Notebook: variants of a nanobody against a VOC domain-containing protein

The binder covers a face of the target made mostly of strands, with loops at its edge, where basic side chains sit among aromatic ones. The target is a VOC domain-containing protein, and the sequence used may be only one domain of it.

Target sequence: MREYANQGKPVSEFKHVAPVFRVSDLDRSLSYYQSQLGFEVSFNHEGRYASVVRDGCHIHLKRASPPDRNQAAFEDEEHLDAYFEVHDAQDLASRLATAGATFSVPLRSQPYGKEFYVKDPDGYILGFVQSAVAQNT

On the strands, this surface includes Arg22, Phe43, Asn44, His45, Arg48, Tyr49, His60, Lys62 and Arg63. The loops add Glu46, Ala64 and Ser65.

The binder is a nanobody, a single antibody domain that usually reaches its target through three loops, CDR1 to CDR3. Both chains are numbered sequentially from their first residue.

Starting binder sequence: QVQLVESGGGLVQAGGSLRLSCAASRSDVHLNLMGWYRQAPGKQRELVADIFDDGDIAYADSVKGRFTIARDNAKNTAYLQMNSLKPEDTAVYYCNALRRLRDVEQLWGQGTQVTVSS

Here is the predicted structure of the unmutated complex.
């Protein structure tokens, strides 16, 4: 009987999310996510399927042909494949730049906060934002 | 809990054939990858073949052209057809599967013995 959940707060319907990116060279992607983006490899199956994690945020990487997409158009329209809220976008951008990450949008200020975008070796675009509302804890 | 149950091992003469099966104990879970590893006495466990749920397959070089892997996604069952068996194929064969949750969960069967006599 699950009465406890009904008396306090609703039971959450979602447990987790992990995007699954198709990457052409898994070793290259794992090296980039570790060395340039600061993720750790939590699982690697024979260079065919892997999981990377940072602060409980997972991305799965499958060795396969990436989706056909217009990379130039996606960068021009500032498309995002994943979006991370972070505590200090300026510090993170500086550390990722020093580590050699490739930026598609350099650090900038917007009404909603500070942000920057990086891309991975297959062109997936990761956005990082320090929200103006969430930065003061 | 999801368990993997292997069957189909045994003794066979060189040049013969065997068919291994691996069935998940539940059909209501999603297995991203299913396959086999093998381990001969005194050797490290090695990948033999695996197959993703979308049909993408890998084989070890030592078995290409002789072994064929297939899966039935509706039954969560994988099959390994082993033809032209050699004494060097003698090993315990372990079913392996990956289940995607937040991270990846790896599942192993108990193993089935394959012995190829010369």
């Amino acid at each position: 009987m699950r009465e406890y959940a009904n008396q306090g707060k609703p039971v959450s319907e979602f447990k987790h999310v992990a995007p699954v990116f198709r990457v052409s060279d898994l070793d290259r992607s794992l090296s980039y996510y570790q060395s340039q983006l600061g993720f750790e490899v939590s699982f690697n199956h024979e260079g065919r399927y892997a999981s990377v994690v940072r602060d409980g945020c997972h991305i799965h990487l499958k060795r396969a042909s990436p989706p056909d997409r217009n990379q130039a158009a996606f960068e021009d329209e500032e498309h995002l494949d994943a979006y991370f809220e972070v505590h200090d976008a300026q510090d993170l951008a500086s550390r990722l730049a020093t580590a050699g990450a490739t930026f598609s949008v350099p650090l900038r200020s917007q009404p909603y906060g500070k942000e920057f975008y990086v891309k991975d070796p297959d062109g997936y675009i990761l956005g990082f934002v320090q929200s103006a509302v969430a930065q003061n804890t | 809990q999801v368990q993997l149950v292997e069957s189909g091992g045994g003794l066979v003469q060189a040049g013969g054939s065997l068919r291994l099966s691996c069935a998940a104990s539940r059909s209501d879970v999603h297995l991203n990858l299913m396959g086999w590893y093998r381990q001969a006495p005194g050797k490290q466990r090695e990948l033999v073949a695996d197959i993703f749920d979308d049909g993408d397959i890998a084989y070890a070089d030592s078995v290409k052209g002789r072994f064929t892997i297939a899966r039935d996604n509706a039954k969560n069952t994988a099959y390994l057809q082993m033809n032209s068996l050699k004494p060097e194929d003698t090993a315990v064969y372990y079913c392996n599967a990956l289940r995607r949750l937040r991270d990846v969960e790896q599942l192993w069967g108990q193993g089935t013995q394959v012995t190829v006599s010369s």

Every structure and every binding outcome below is computed; none has been measured. The starting design has no reliably predicted placement on the target. It serves as the first current lead, and each variant is compared with the lead of its moment.

1. The substitution is D56Y, in CDR2 of the binder. Predicted binding is reduced, and the starting design remains the current lead. Tyrosine replaces a small, negatively charged side chain with a large aromatic one. Neither version has a trustworthy predicted placement, so no contact can explain the result.

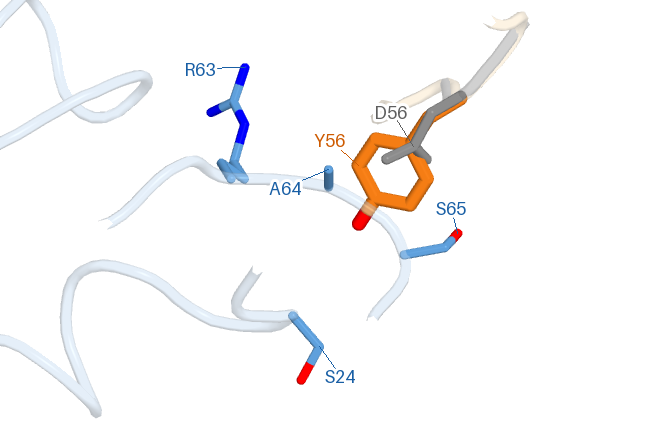
Close-up of D56Y, with the old side chain in gray, the new one in orange and target residues Ser24, Arg63, Ala64 and Ser65 in blue; the old binder is laid onto the new pose. Each close-up shows one of several predicted models, with close polar atoms joined by dashes; some don't hold up in repeat predictions, and the text doesn't count them.

2. The substitution is N32M, in CDR1. The predicted effect is positive, and the variant becomes the current lead. Asn32 has no dependable modelled contact, whereas Met32 rests against the target's Tyr49. A plausible reason is that methionine's nonpolar side chain suits an aromatic neighbor better than asparagine's polar amide.

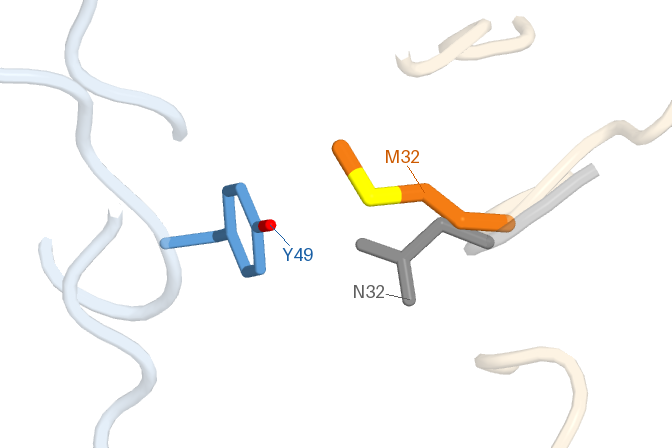
Close-up of N32M beside target residue Tyr49.

3. The substitution is D56Y again, now on the lead carrying Met32. Computed binding goes down, and the lead stays as it is. Here Asp56 forms a salt bridge with the target's Arg48, and the variant has no reliable pose to show what Tyr56 does instead. Tyrosine carries no negative charge, so losing that ionic partner probably contributes in this binding arrangement.

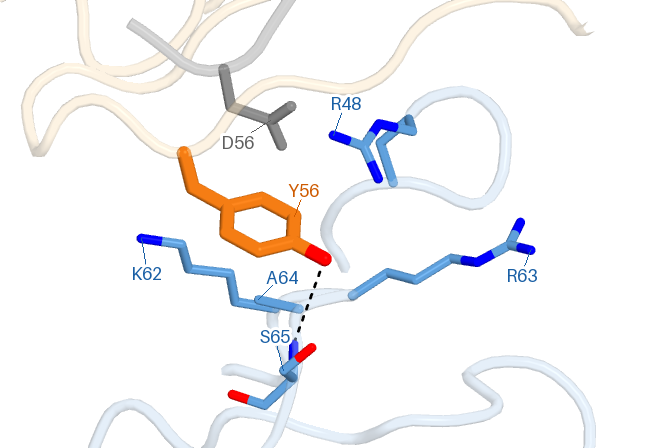
Close-up of D56Y with target residues Arg48, Lys62, Arg63, Ala64 and Ser65.

4. Three substitutions come together: I57L in CDR2, with R102N and D103N in CDR3. The variant is less likely to bind, by the model, and is not carried forward. In the lead, Ile57 makes only slight contact with Arg48. Arg102 lies against His16 and His58, while its backbone hydrogen-bonds to His60. Asp103 hydrogen-bonds to Ser42 and Ser51 and touches His58. The variant's placement is uncertain; lost charge at 102 and 103 may matter, but the three effects cannot be separated.

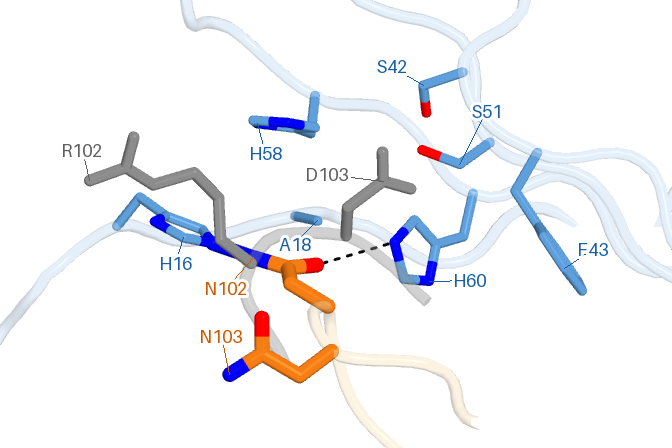
Close-up of R102N and D103N with target residues His16, Ala18, Ser42, Phe43, Ser51, His58 and His60.

5. The substitution is D103H, in CDR3. It is predicted to diminish binding by a large margin, so the lead is kept. Asp103 is the residue that hydrogen-bonds to the target's Ser42 and Ser51 and sits against His58. With His103 the model no longer settles on a dependable pose. Histidine lacks aspartate's acidic group, which may be what suits this polar pocket.

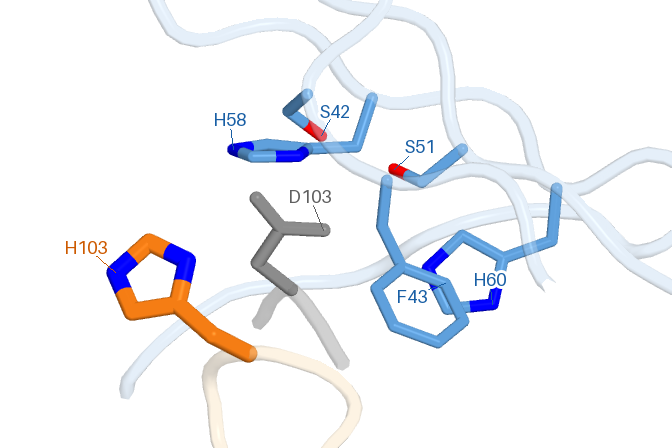
Close-up of D103H with target residues Ser42, Phe43, Ser51, His58 and His60.

6. The substitution is Q106H, late in CDR3. Predicted binding is reduced, and the lead is unchanged. Gln106 lies against the target's Phe43, and His106 does the same. Since the contact survives the exchange, the modelled contacts do not explain the loss.

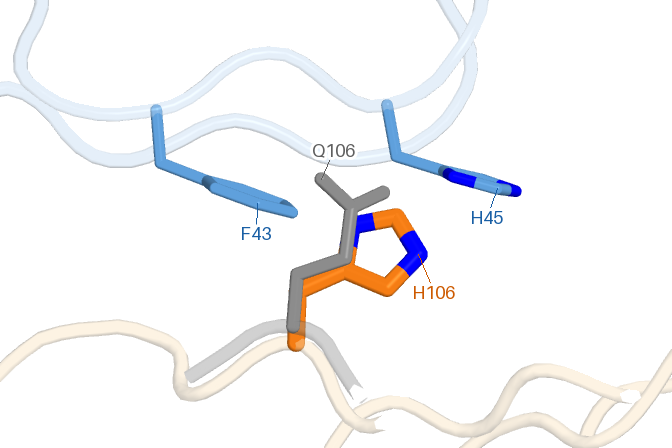
Close-up of Q106H with target residues Phe43 and His45.

7. The substitution is D54S, in CDR2. The predicted effect is strongly negative, and Asp54 stays in the lead. This aspartate forms a salt bridge with the target's Lys62. Serine is smaller and uncharged, so it cannot replace that ionic attraction, a likely part of the loss. The variant has no confidently predicted placement.

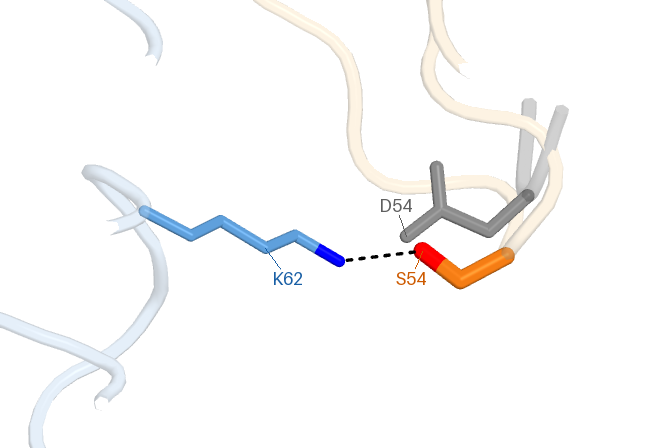
Close-up of D54S with target residue Lys62.

8. Three substitutions are combined: A58Q in CDR2, with R100M and D103Y in CDR3. Computed binding goes down sharply, and none is kept. In the lead, Ala58 sits against Arg48, Arg100 hydrogen-bonds to Tyr49 and touches His60, and Asp103 bonds to Ser42 and Ser51 beside His58. No reliable pose remains for the variant. Replacing the acid at 103 may again be costly, though this combination cannot assign the blame.

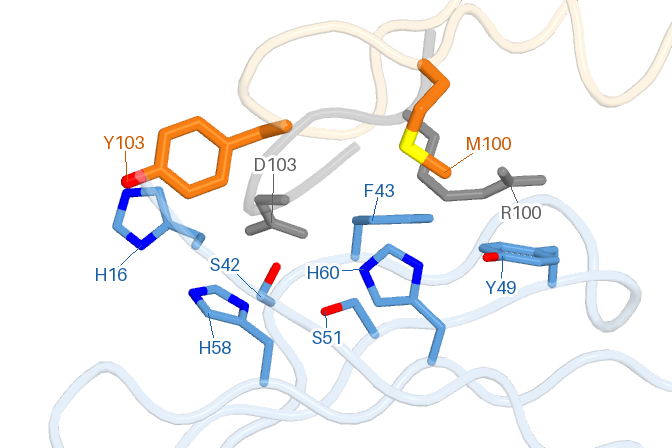
Close-up of D103Y and R100M with target residues His16, Ser42, Phe43, Tyr49, Ser51, His58 and His60.

9. The substitution is N96D, at the start of CDR3. The variant is far less likely to bind, by the model, and Asn96 is retained. In the lead this asparagine only grazes the target's His45. Aspartate is similar in size but negatively charged, and its placement is not predicted reliably. So slight a contact does not account for so large a loss.

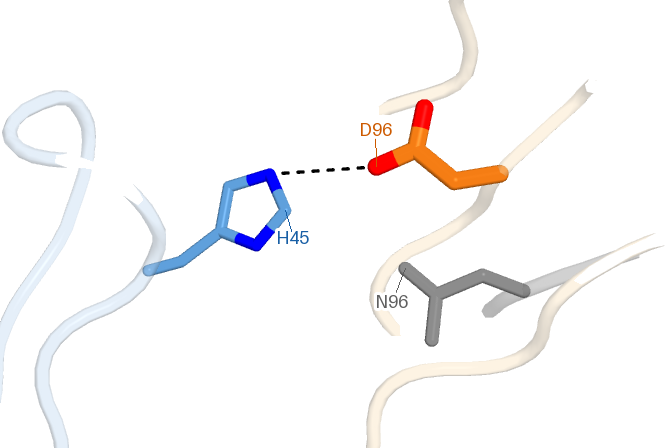
Close-up of N96D with target residue His45.

10. The substitution is A58N, in CDR2. Predicted binding is essentially unchanged, and the lead keeps Ala58. Both the small alanine and the larger, polar asparagine lie against the target's Arg48. That shared contact fits the neutral result, suggesting that this spot tolerates some extra size and polarity.

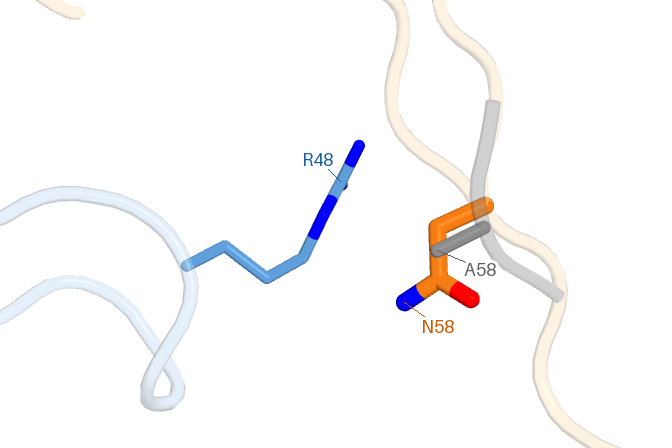
Close-up of A58N with target residue Arg48.

11. The substitution is D103L, in CDR3. The predicted effect is strongly negative, and Asp103 is kept. Aspartate's hydrogen bonds to Ser42 and Ser51, and its contact with His58, have no dependable counterpart in the variant. Leucine's nonpolar side chain can neither carry the charge nor form those hydrogen bonds, which probably contributes to the loss.

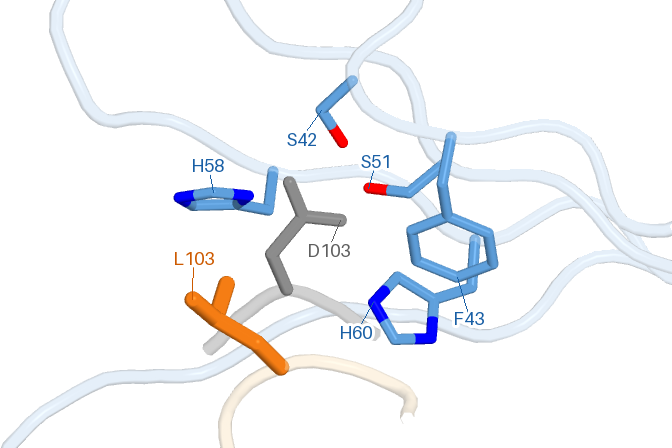
Close-up of D103L with target residues Ser42, Phe43, Ser51, His58 and His60.

12. Three substitutions are made together: D56Y in CDR2, with R102Q and Q106H in CDR3. Predicted binding is improved, and all three enter the current lead. The binder shifts on the target. Asp56 gives up its salt bridge with Arg48; Tyr56 instead touches Ala64 and hydrogen-bonds to both the side chain and backbone of Ser65. Arg102 had lain against His16 and His58, with a backbone hydrogen bond to His60, while Gln102 makes only marginal contact with Lys15. At 106, contact with Phe43 gives way to packing and a hydrogen bond at His45.

Elsewhere, Leu33 moves from His45 to Arg48, Asn96 gains a hydrogen bond to His45, and Leu98 reaches Tyr49. Tyr37 loses its contact with His45 and its hydrogen bond to Glu46. The new arrangement may give Tyr56 and His106 more suitable polar partners, but the gain belongs to the combination.

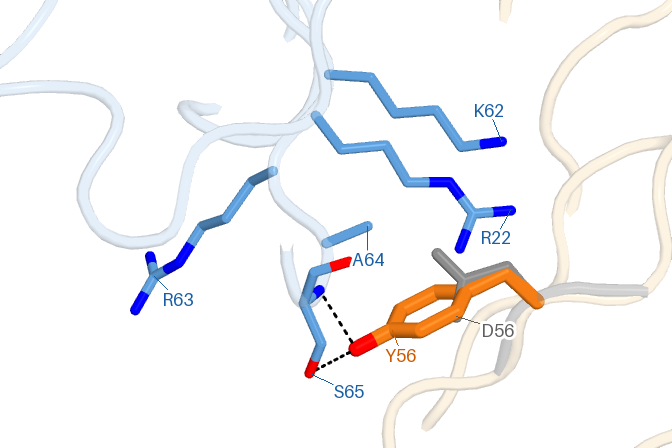
Close-up of D56Y with target residues Arg22, Lys62, Arg63, Ala64 and Ser65; the old binder is laid onto the new pose.

13. The substitution is R100L, in CDR3. It is predicted to boost binding, and Leu100 joins the current lead. After the shift, Arg100 has no steady contact with the target; Leu100 lies against Phe43, Tyr49 and His60. A nonpolar side chain probably suits this aromatic cluster better than a charged one. Tyr56 also gains contact with Arg22, and His106 with Phe43.

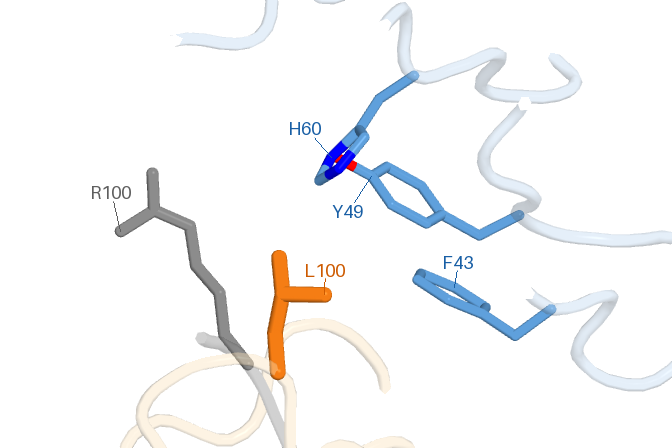
Close-up of R100L with target residues Phe43, Tyr49 and His60.

14. The substitutions are F52L in CDR2, with L98M and H106R in CDR3. Computed binding falls steeply, and the lead is untouched. Phe52 lies against Tyr49 and Lys62; Leu98 touches Phe43, His45 and Tyr49; His106 contacts Phe43 and His45, with a hydrogen bond to the latter. The variant keeps no reliable pose. Losing the aromatic ring at 52 or adding positive charge at 106 could hurt, but neither is isolated.

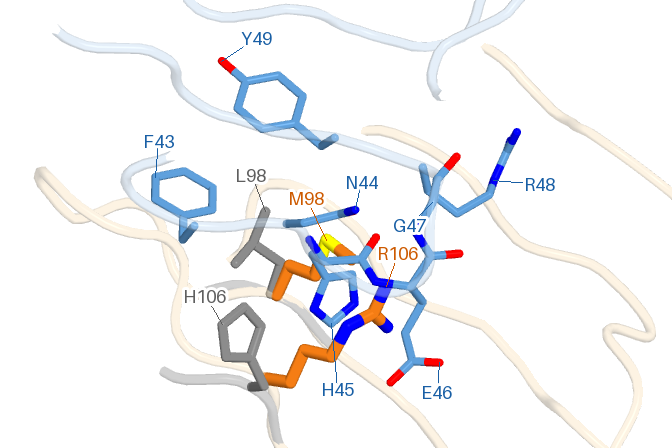
Close-up of H106R and L98M with target residues Phe43, Asn44, His45, Glu46, Gly47, Arg48 and Tyr49; the variant is laid onto the earlier design's pose.

15. The substitutions are D50G in CDR2, with A97S and H106R in CDR3. Predicted binding is greatly reduced, and the lead stands. Asp50 forms a salt bridge with Arg48, Ala97 makes faint contact with His45, and His106 both packs against and hydrogen-bonds to His45. No trustworthy placement remains. Glycine cannot supply aspartate's charge, a plausible contributor, but the three changes remain entangled.

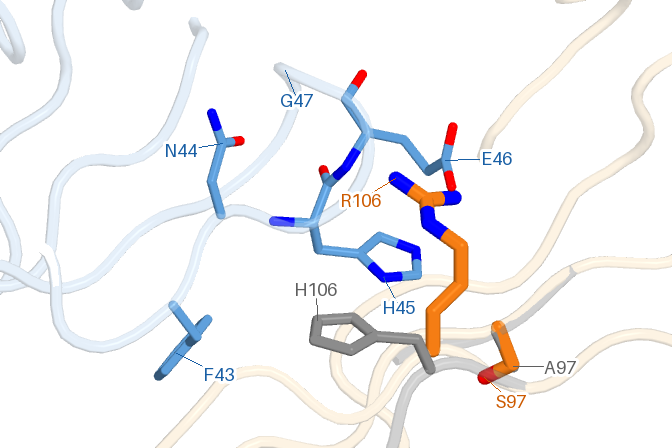
Close-up of H106R and A97S with target residues Phe43, Asn44, His45, Glu46 and Gly47; the variant is laid onto the earlier design's pose.

16. The substitutions are L33F in CDR1, with D54Q and Y56D in CDR2. The predicted effect is strongly negative, and none is adopted. This time the variant has a modelled pose, shifted from the lead's. Phe33 touches His45 and Tyr49 as well as Arg48. Gln54 replaces a salt bridge to Lys62 with a hydrogen bond, and Asp56 trades contacts with Arg22, Ala64 and Ser65 for a salt bridge with Arg48.

Tyr37 and Asp50 gain hydrogen bonds to Glu46 and His45, respectively, and Leu47 touches Glu46. Phe52 and Leu98 lose Tyr49, however, and Asn96 loses its hydrogen bond to His45. These losses may outweigh the gains, though the contacts do not settle which substitution matters most.

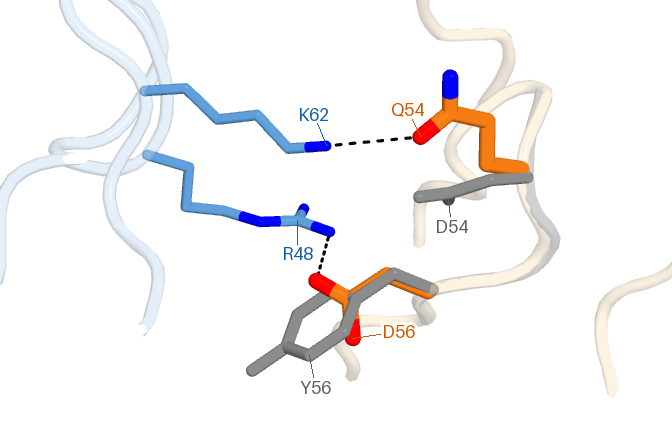
Close-up of Y56D and D54Q with target residues Arg48 and Lys62; the old binder is laid onto the new pose.

17. The substitutions are M32F in CDR1, with F52Y and D54R in CDR2. The variant is much less likely to bind, by the model, and the lead is retained. Met32 lies against Tyr49, Phe52 against Tyr49 and Lys62, and Asp54 pairs with Lys62. No dependable pose survives. Arg54 would put positive charge where the lead offers negative charge to a lysine, a likely problem, but the combination hides each share.

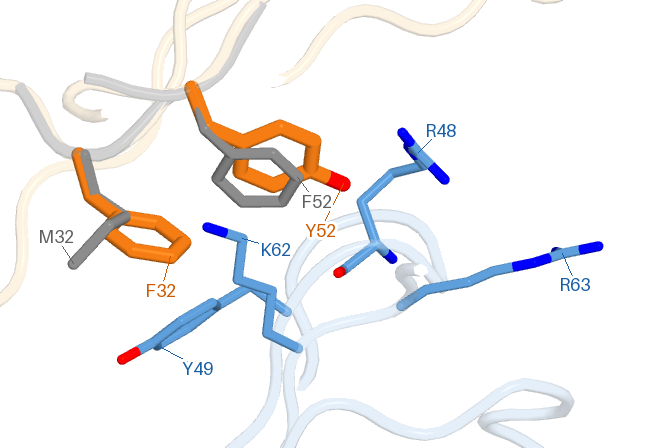
Close-up of F52Y and M32F with target residues Arg48, Tyr49, Lys62 and Arg63; the variant is laid onto the earlier design's pose.

The overall best is the design reached with R100L in variant 13. It differs from the starting binder by N32M, D56Y, R100L, R102Q and Q106H. Its predicted binding is far better than the start's, and its modelled interface is moderately confident.

Best binder sequence: QVQLVESGGGLVQAGGSLRLSCAASRSDVHLMLMGWYRQAPGKQRELVADIFDDGYIAYADSVKGRFTIARDNAKNTAYLQMNSLKPEDTAVYYCNALRLLQDVEHLWGQGTQVTVSS

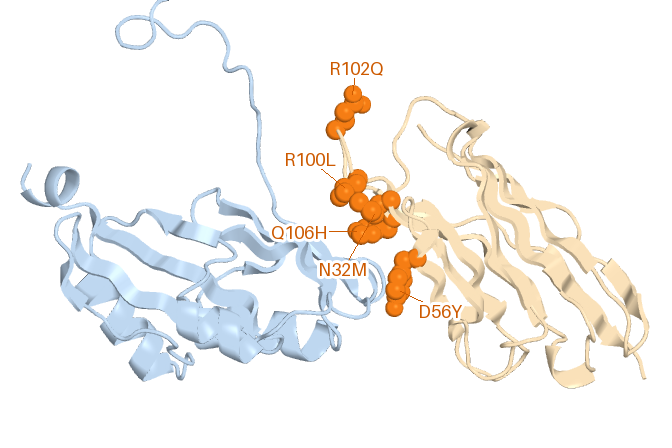
The whole final complex, with the target in pale blue, the binder in pale orange and the side chains that differ from the start as orange spheres.

What this target wants from a binder, as far as the predictions favor, is acidic side chains for its basic residues and nonpolar ones for its aromatic patch. Asp54 opposite Lys62 has the clearest support: serine alone is strongly unfavorable in the earlier pose, and glutamine and arginine appear only in losing combinations. Asp50 pairs with Arg48, but its replacement was tested only alongside other changes.

At the aromatic patch, Met32 and Leu100 are each favored by a single substitution. Phe52 and Leu98 also make contacts there, though their own contributions remain unisolated. Asn96 is worth keeping: aspartate is strongly disfavored in the earlier pose, and asparagine later hydrogen-bonds to His45.

Some preferences depend on the binding arrangement. Tyr56 and His106 are unfavorable alone in the earlier pose, yet belong to the combination that improves the prediction as the binder shifts. There, position 56 calls for an aromatic side chain that can also hydrogen-bond near Ser65, and position 106 for one that can both pack and hydrogen-bond at His45. Asp103 matters in the earlier pose, where histidine and leucine each fail, but it has no listed contact in the best design. Position 58 tolerates alanine or asparagine.

The predictions advise against removing the acid at 54 and urge caution about positive charge at 54 or 106, where arginine appears only in losing combinations. They also favor judging a substitution within its current pose, since a change that fails in one arrangement may fit another.